# Questions at the interface: a nanobody and an ABM domain-containing protein

The target is an ABM domain-containing protein from Actinomycetota, numbered from the first residue shown: MPEPREPAFVVSSEVHVEVDGADGLEGAFRDRLGAVDGWPGFRHLEVWRDVTRPGQYLMVSWWDAREDWVAYMRSDAHGRSHARMPDDPAPRAAGVRRWELVAE

The binder is a nanobody, numbered straight along its chain: QVQLQESGGGLVQAGGSLRLSCAASRSIDNLIDMNWYRQPPGMQRELVATITDDGKTNYADSVKGRFTISRDRARNTVYLQMNSLKPEDTGVYYCNAEYLEGIWLLYREYWGQGTQVTVSS

Co-folded model of the target and the binder:
């Protein structure tokens, strides 16, 4: 068994889209999931669909530390990865939450 | 879009105190960092204080122990309490907010227009 890693710093973001665009968005999420894999301190990224609320999604990422996530968010690499993604039709504040593990 | 409005600047004697405020036009809950910068006369803008999303604070060495950054989430406002002011603290003080926007978490910086602080001998 691999040694347990330190508890992750976790970030979540809620996304809502009109149901008509959901298949295109899910394709874009799949293309996006590999873009950050090489960043120092990045662990994992997942996208979840709410089974009871059409068009509602949750993005979750796991990091070694907050500082690694912040460095990526500020980076040119993060900015460049968006050049290949569909435009957000209306820029607005994201529903970004930050989590620490308190039980497992 | 976010608008930042600084207030609380003015003329004060050395040794005095001022409290700067930075009111944001929308919730400050989706920030990475809130920052105070200053630009002394004839010099480049420099970082003075930072408060992170999880409440950690950092200060420039020149102000450590004299300045305190804090925030009031209910009022969408960040403060800079400036004590034991020196003539070297004179400058225009700017509020800066780092936001993540949209489903792609686009990094955005917003700046206030600044507030003048003048510390006389």
């Amino acid at each position: 068994m691999p040694e347990p890693r330190e508890p992750a710093f976790v970030v979540s973001s809620e996304v809502h889209v009109e149901v008509d665009g959901a298949d295109g968005l899910e394709g874009a999420f799949r293309d996006r999931l590999g873009a950050v894999d090489g960043w120092p301190g990045f662990r994992h990224l997942e996208v979840w669909r709410d089974v009871t609320r059409p068009g509602q999604y949750l993005m979750v990422s796991w990091w070694d530390a907050r500082e690694d996530w912040v460095a990526y968010m500020r980076s040119d690499a993060h900015g460049r990865s968006h050049a290949r993604m569909p435009d957000d039709p209306a820029p607005r504040a994201a529903g970004v939450r930050r989590w620490e593990l308190v039980a497992e | 879009q976010v608008q930042l409005q600084e207030s609380g600047g003015g003329l004060v004697q050395a040794g005095g105190s001022l409290r700067l405020s930075c009111a944001a036009s929308r919730s400050i809950d989706n920030l990475i960092d809130m920052n105070w910068y200053r630009q002394p006369p004839g010099m480049q803008r420099e970082l003075v204080a930072t408060i992170t999303d999880d409440g950690k604070t950092n200060y420039a060495d020149s102000v450590k122990g004299r300045f305190t950054i804090s925030r009031d989430r209910a009022r969408n406002t960040v403060y800079l309490q400036m004590n034991s002011l020196k003539p070297e603290d004179t400058g225009v003080y700017y509020c800066n907010a780092e936001y993540l926007e949209g489903i792609w978490l686009l990094y955005r910086e917003y700046w206030g227009q600044g507030t003048q602080v003048t510390v006389s001998s």

Every structure and every outcome below is computed by a model; they are likely, but nobody has measured them.

## 1. I to Y at position 32, Y to E at position 107

How should a variant with both substitutions rank against the starting nanobody, our first baseline? I32, in the first binding loop (CDR1), packs on target V70, and its backbone hydrogen-bonds to target R66. Y107, in the third loop (CDR3), packs on target R74.

Far below the baseline, by prediction, so the starting nanobody stays. The model settles on no reliable placement for Y32 or E107, so the contacts cannot say why, or which substitution matters more.

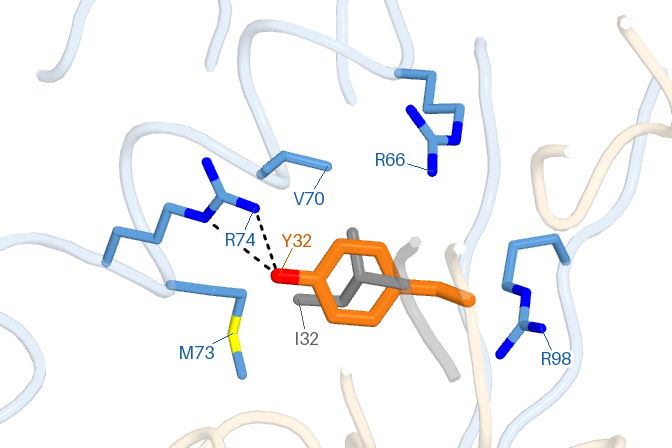
Close-up of I32Y, with the old side chain gray, the new one orange and target residues R66, V70, M73, R74 and R98 blue. Only one of the repeated predictions is pictured each time, with dashes for its possible hydrogen bonds; the text counts only contacts that most of the models share.

## 2. D to Y at position 29, L to H at position 106

Would you say this pair improves affinity for the target? D29, in CDR1, only grazes target R98. L106, in CDR3, packs on target H82.

Yes, predicted affinity improves, and this variant becomes the baseline. Y29 finds no lasting partner, while H106 still packs on H82. Elsewhere, the binder's N30 now packs on target V96 and its Y107 on target M73. These contacts explain the gain only in part, and the two substitutions cannot be separated.

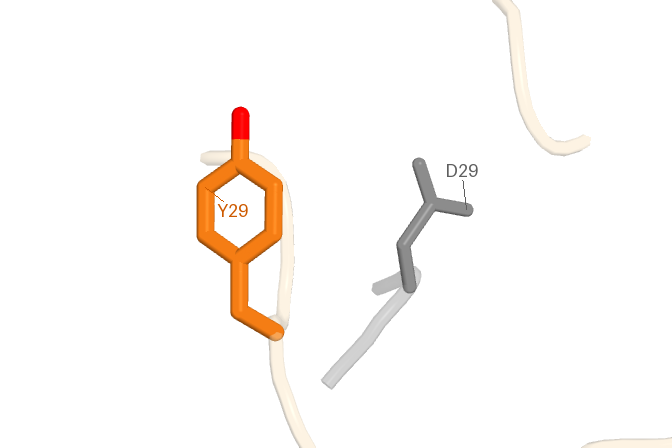
Close-up of D29Y, with the old binder laid onto the new pose and no target residue near enough to be drawn.

## 3. I to N at position 28, N to D at position 30

Were the binder to carry both CDR1 substitutions, how would it fare? I28 has no steady contact. The N30 side chain hydrogen-bonds to the backbone of target A94 and V96, and packs on V96.

Likely better than the baseline, so both are carried forward. N28 now pairs backbone to backbone with target A93. The D30 side chain bonds to the backbone of A94, G95 and V96, and packs on A93, G95 and V96. In CDR3, G102 pairs with target R92, backbone to backbone, and L105 packs on M73. Small polar side chains probably suit this stretch of exposed target backbone, though the pair shares the credit.

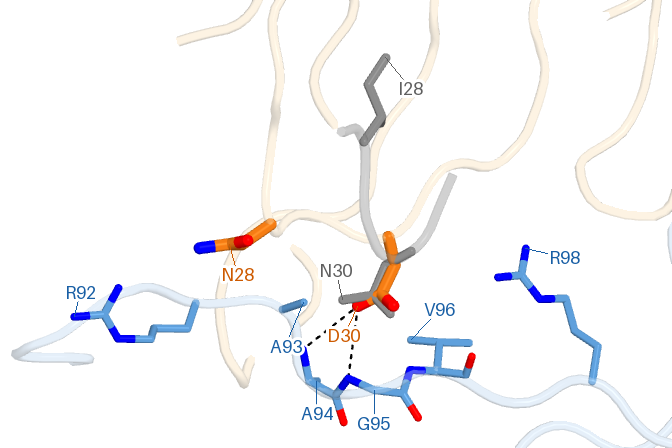
Close-up of I28N and N30D, with target residues R92, A93, A94, G95, V96 and R98.

## 4. E to G at position 98, W to F at position 104

Hypothetically, would these two CDR3 substitutions make the binder worse or better? E98 forms a salt bridge with target R74. W104 packs on target L25, F29, H82, M85 and P86; its side chain hydrogen-bonds to the backbone of P86, and its own backbone to H82.

Much worse, the model expects, and the baseline is kept. G98 touches nothing steadily. F104 still packs on L25, H82 and M85, but its side chain no longer bonds to P86. The binder's D33 also loses its salt bridge with target R66. Lost charge and a lost polar group may both contribute; nothing here divides the blame.

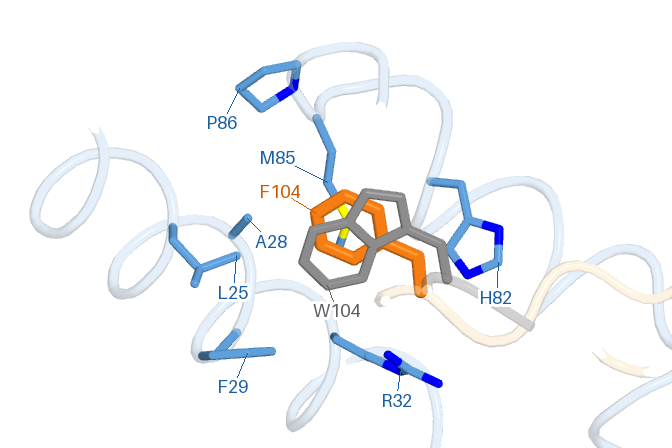
Close-up of W104F, with target residues L25, A28, F29, R32, H82, M85 and P86.

## 5. I to N at position 103

How should this variant be ranked? I103, in CDR3, packs on target V15 and D88, and its backbone hydrogen-bonds to D88.

Above the baseline, by prediction, and N103 is carried forward. It keeps all those contacts, and its side chain adds hydrogen bonds to D88, to R92 and to the backbone of H16. An amide probably suits these polar and charged neighbours better than a hydrocarbon does.

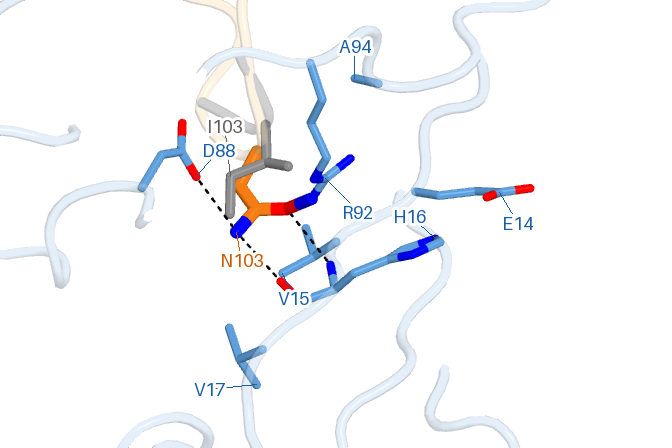
Close-up of I103N, with target residues E14, V15, H16, V17, D88, R92 and A94.

## 6. W to Y at position 104

Does this substitution improve affinity? In the present baseline, W104 packs on target V15, F29, H82, M85 and P86. Its side chain bonds to the backbone of P86, and its own backbone to H78.

No, predicted affinity holds about steady, and W104 stays. Y104 packs on H82, M85, P86 and D88, keeps the side-chain bond to P86, and bonds through its backbone to H78 and H82. Tyrosine is also aromatic with a polar group, which may be why little changes.

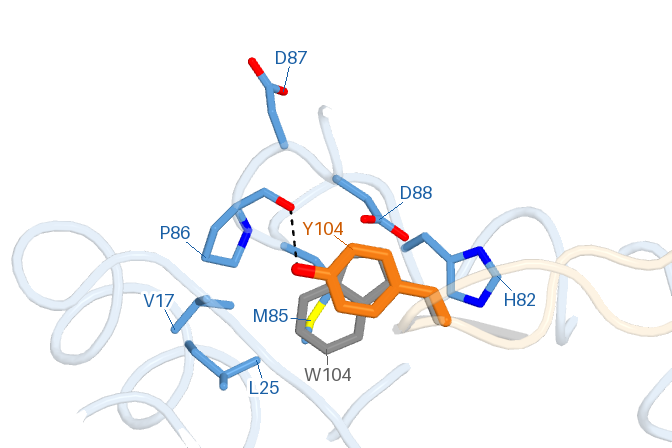
Close-up of W104Y, with target residues V17, L25, H82, M85, P86, D87 and D88.

## 7. Y to S at position 107

Were the binder to carry serine here, how would it fare? Y107 packs on target M73 and R74.

Likely far worse than the baseline, which is unchanged. S107 scarcely reaches either residue, and the whole pose shifts: N28 loses its backbone pairing with A93, and D30 its bonds to A94 and G95. Serine is probably too small to replace the ring.

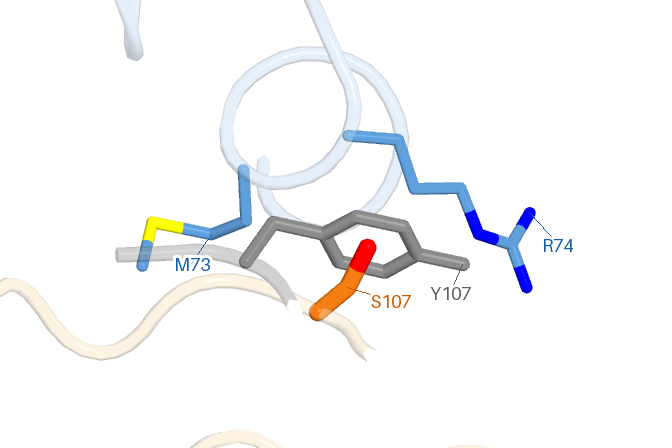
Close-up of Y107S, with target residues M73 and R74.

## 8. Y to W at position 29, D to G at position 30

Hypothetically, would this CDR1 pair make the binder better or worse? Y29 only brushes target P91 and A93. D30 packs on A93, G95 and V96, and its side chain bonds to the backbone of A94, G95 and V96.

Neither, to any clear degree, in the model's view; the baseline stands. W29 packs on target R97 and bonds through its backbone to R98, while G30 makes only slight contact with V96 and R98. The larger ring may make up for what glycine gives away, but the pair cannot be split.

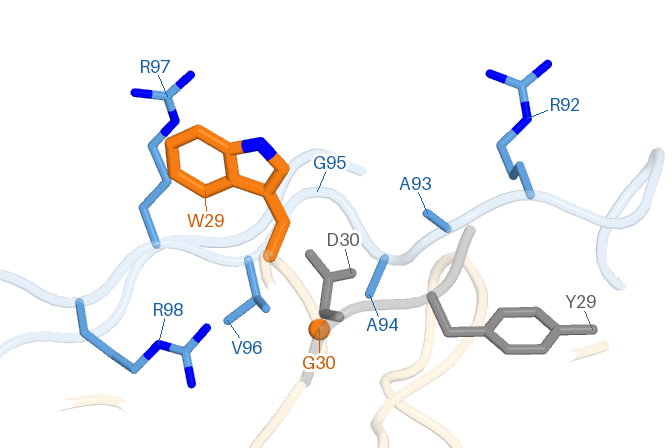
Close-up of Y29W and D30G, with target residues R92, A93, A94, G95, V96, R97 and R98.

## 9. N to F at position 103

Where should phenylalanine rank at this position? The N103 side chain bonds to target D88, R92 and the backbone of H16. The residue also packs on V15 and D88, and its backbone bonds to D88.

Below the baseline, by prediction, so N103 remains. F103 gains packing on V17, L25 and P89, and keeps its packing on V15 and D88 and its backbone bond. Its side chain, however, cannot hydrogen-bond, and the added greasy contact apparently does not compensate.

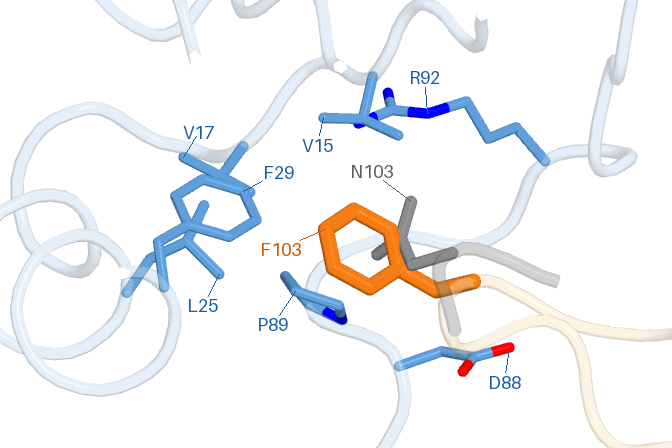
Close-up of N103F, with target residues V15, V17, L25, F29, D88, P89 and R92.

## 10. Y to F at position 29

Does removing one hydroxyl improve affinity? Y29 touches target P91 and A93 only lightly.

No, affinity is predicted to stay about the same, and Y29 is kept. F29 still brushes A93. The hydroxyl had no contact to lose, which fits the flat result.

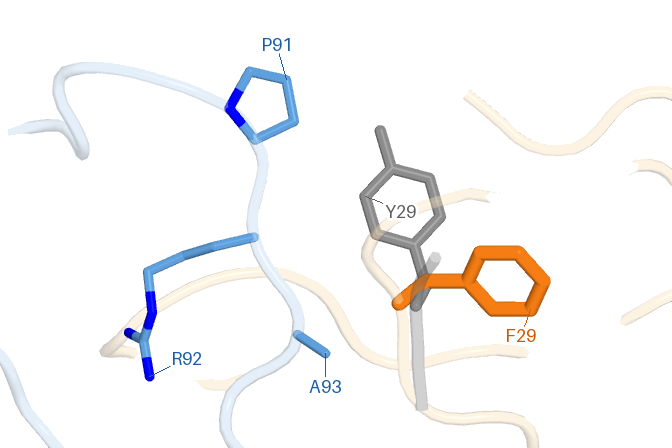
Close-up of Y29F, with target residues P91, R92 and A93.

## 11. D to N at position 30, L to G at position 105

Were both made together, how would the binder fare? D30 packs on target A93, G95 and V96 and bonds to the backbone of A94, G95 and V96. L105, in CDR3, packs on target S13 and M73.

Likely worse than the baseline, which stays. N30 packs on A94 and bonds only to its backbone; G105 has just faint contact with M73, H78 and A94. Glycine has no side chain to fill leucine's place, a plausible cause, but this pair alone cannot prove it.

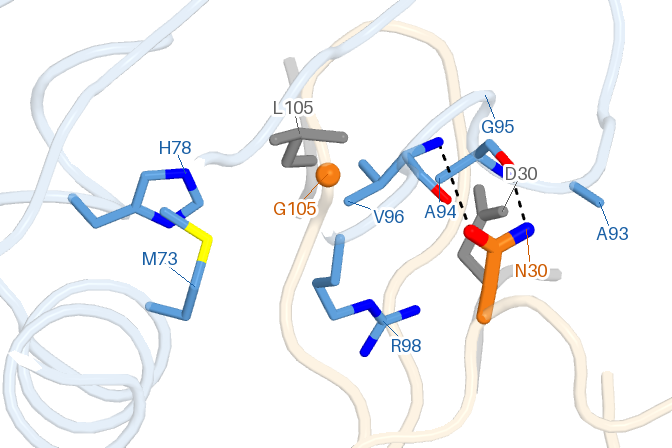
Close-up of D30N and L105G, with target residues M73, H78, A93, A94, G95, V96 and R98.

## 12. Y to F at position 29, I to P at position 32

Hypothetically, better or worse? Y29 makes its light contact with target P91 and A93. I32 packs on target V70, and its backbone bonds to R66.

Much worse, by prediction, and the baseline holds. F29 bonds through its backbone to R98, but P32 loses V70 and only skims R66. The neighbouring L31 also loses its backbone bond to R98. Since F29 alone changed little, suspicion falls on proline, whose ring stiffens the backbone, or on the combination.

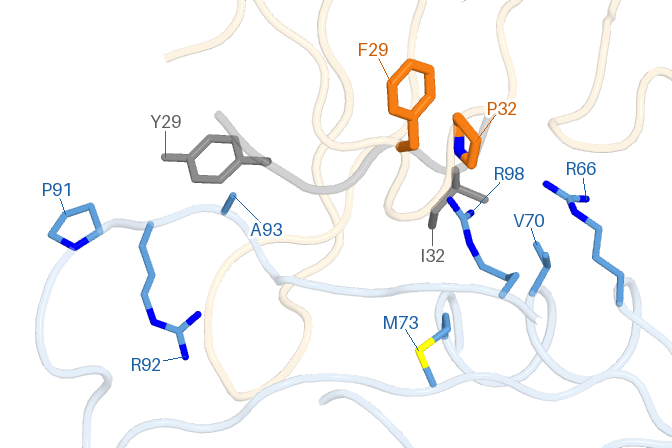
Close-up of Y29F and I32P, with target residues R66, V70, M73, P91, R92, A93 and R98.

## 13. D to N at position 30

How does asparagine rank here on its own? D30 packs on target A93, G95 and V96 and bonds to the backbone of A94, G95 and V96.

About level with the baseline, the model predicts, so D30 stays. N30 has only weak contact with A94, G95, V96 and R98, while Y29 gains a backbone bond to R98. The negative charge seems dispensable. It follows that the loss seen with G105 probably came from that glycine, or from the two together.

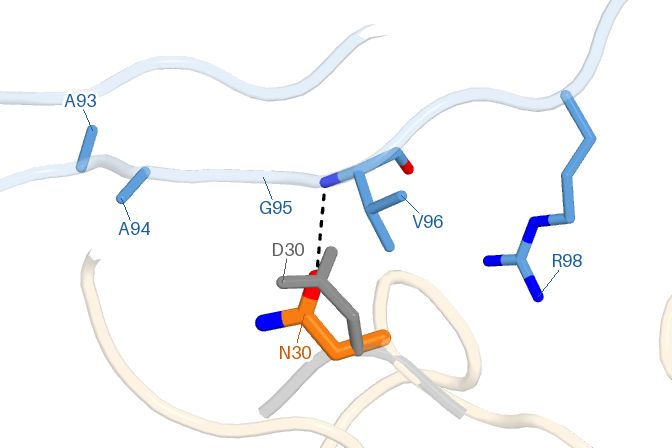
Close-up of D30N, with target residues A93, A94, G95, V96 and R98.

## 14. L to Y at position 105

Might a larger side chain here improve affinity? L105 packs on target S13 and M73.

No, predicted affinity drops sharply, and L105 stays. Y105 packs on S13 and V96 but loses M73. The CDR1 contacts suffer too: N28 loses its pairing with A93, and D30 its bonds to A94 and G95. Tyrosine is probably too bulky or too polar for this place.

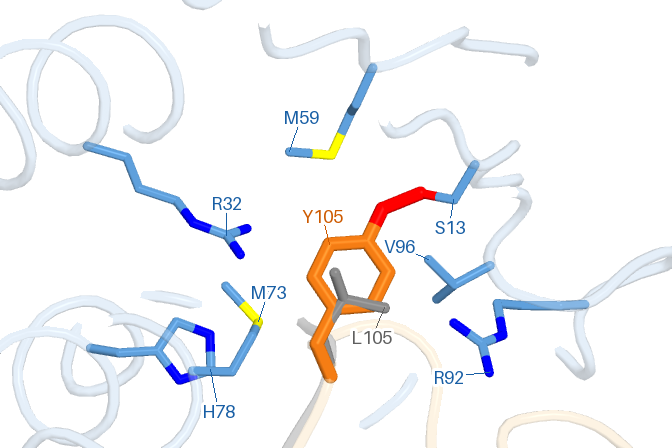
Close-up of L105Y, with target residues S13, R32, M59, M73, H78, R92 and V96.

## 15. E to D at position 101, N to I at position 103

Were the binder to carry these, how would it fare? E101, in CDR3, has slight contact with target D88, P91 and R92. N103 bonds to H16, D88 and R92 and packs on V15 and D88.

Likely far worse than the baseline, which is retained. D101 touches nothing steadily, and I103 keeps only its packing on V15. Isoleucine cannot replace the amide's hydrogen bonds, a likely part of the loss; the share owed to D101 is unknown.

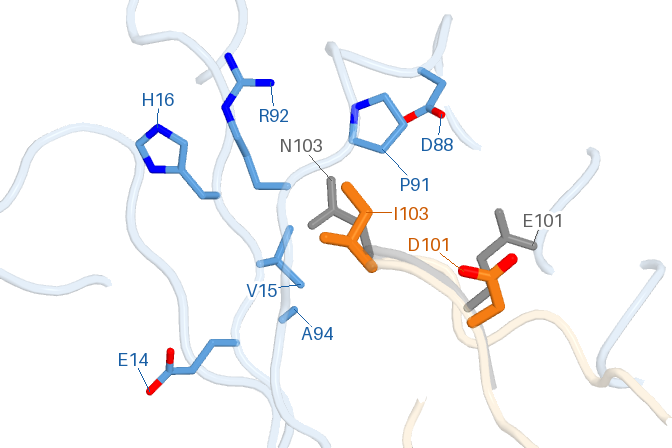
Close-up of E101D and N103I, with target residues E14, V15, H16, D88, P91, R92 and A94.

## 16. N to L at position 28, G to E at position 102

Hypothetically, would this pair help or harm? N28 pairs backbone to backbone with target A93, and G102 does the same with target R92.

It would harm binding badly, by prediction; the baseline is unchanged. Both pairings vanish, the pose shifts, and D30 loses its bonds to A94 and G95. L28 has no steady partner, and E102 just grazes A93. A large charged side chain may not fit where glycine sat, but the two effects are not separated.

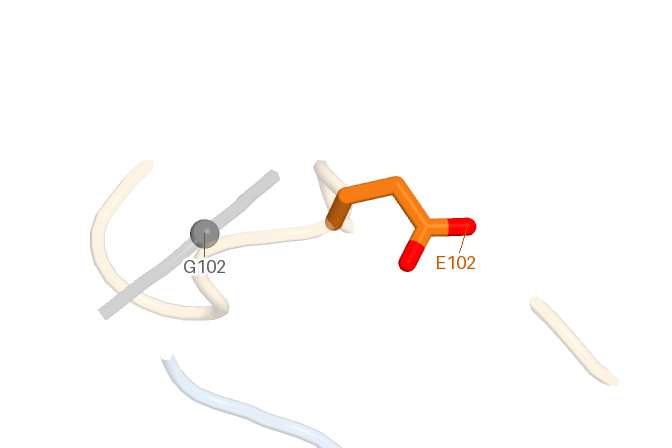
Close-up of G102E, with the old binder laid onto the new pose and no target residue near enough to be drawn.

## 17. W to N at position 104, Y to E at position 107

Where does this CDR3 pair rank? W104 packs on target V15, F29, H82, M85 and P86, with hydrogen bonds to H78 and P86. Y107 packs on target M73 and R74.

Far below the baseline, the model predicts, so both aromatics stay. Neither new residue is placed dependably, so its contacts cannot be read. Losing two aromatic rings is a reasonable suspect.

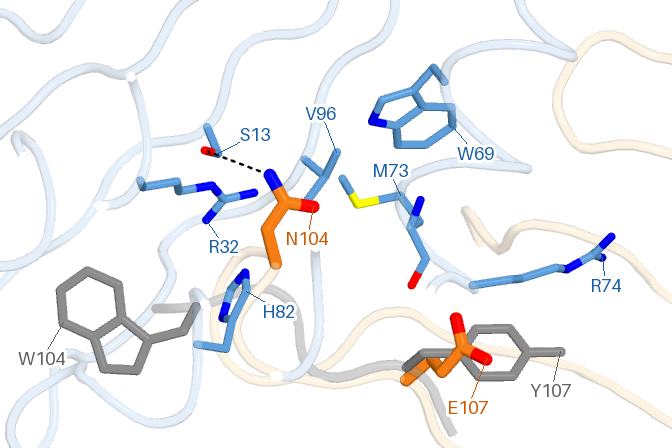
Close-up of W104N and Y107E, with target residues S13, R32, W69, M73, R74, H82 and V96.

## 18. N to T at position 103, W to Y at position 104

Does this pair improve affinity? N103 bonds to target H16, D88 and R92, and W104 packs on V15, F29, H82, M85 and P86.

No, predicted affinity drops, and the baseline stands. T103 still bonds to D88 but loses H16 and R92. Y104 packs on H82, M85, P86 and D88 and keeps its side-chain bond to P86. As Y104 alone was about level, the shorter threonine, or the combination, is the likelier cause.

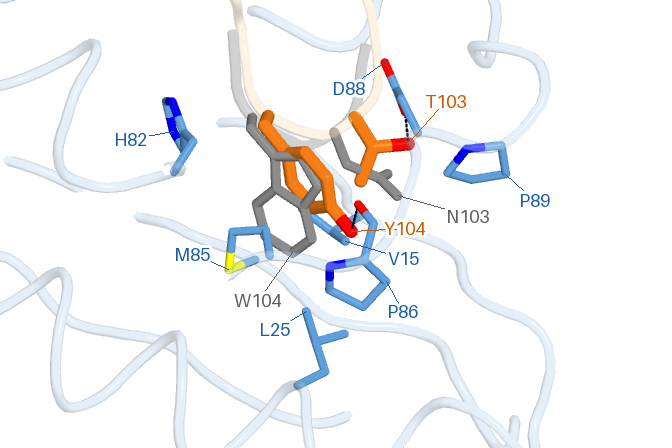
Close-up of N103T and W104Y, with target residues V15, L25, H82, M85, P86, D88 and P89.

## What this target wants from a binder

The overall best is the variant that added N103. It carries N28, Y29, D30, N103 and H106, and is predicted to bind far better than the starting nanobody: QVQLQESGGGLVQAGGSLRLSCAASRSNYDLIDMNWYRQPPGMQRELVATITDDGKTNYADSVKGRFTISRDRARNTVYLQMNSLKPEDTGVYYCNAEYLEGNWLHYREYWGQGTQVTVSS

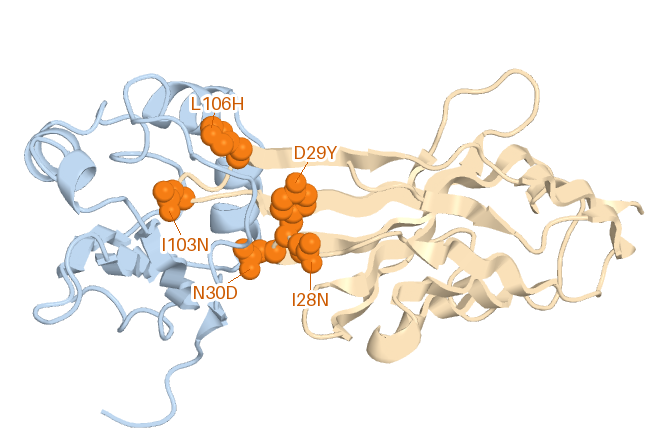
The whole final complex, target pale blue and binder pale orange, with the side chains that differ from the start as orange spheres.

The predictions favor a CDR3 that carries most of the interface. Position 103 wants asparagine, which can hydrogen-bond around target H16, D88 and R92; phenylalanine fared worse alone, as did isoleucine and threonine in company. Position 104 wants an aromatic ring with a polar group, and tryptophan and tyrosine serve about equally. Position 107 wants tyrosine's ring against M73 and R74, not serine. Position 105 wants leucine: tyrosine is strongly disfavored, and glycine probably is too.

In CDR1, I32 is best left alone, and proline there looks especially risky. Position 29 is forgiving, and 30 accepts aspartate or asparagine alike. Glycine at 102 looks worth keeping, though it was only changed alongside N28.

The binder's acids D33, D53 and E98 face target arginines R66, R74 and R98. That pairing of charges makes sense to preserve, but no variant tests any of them alone.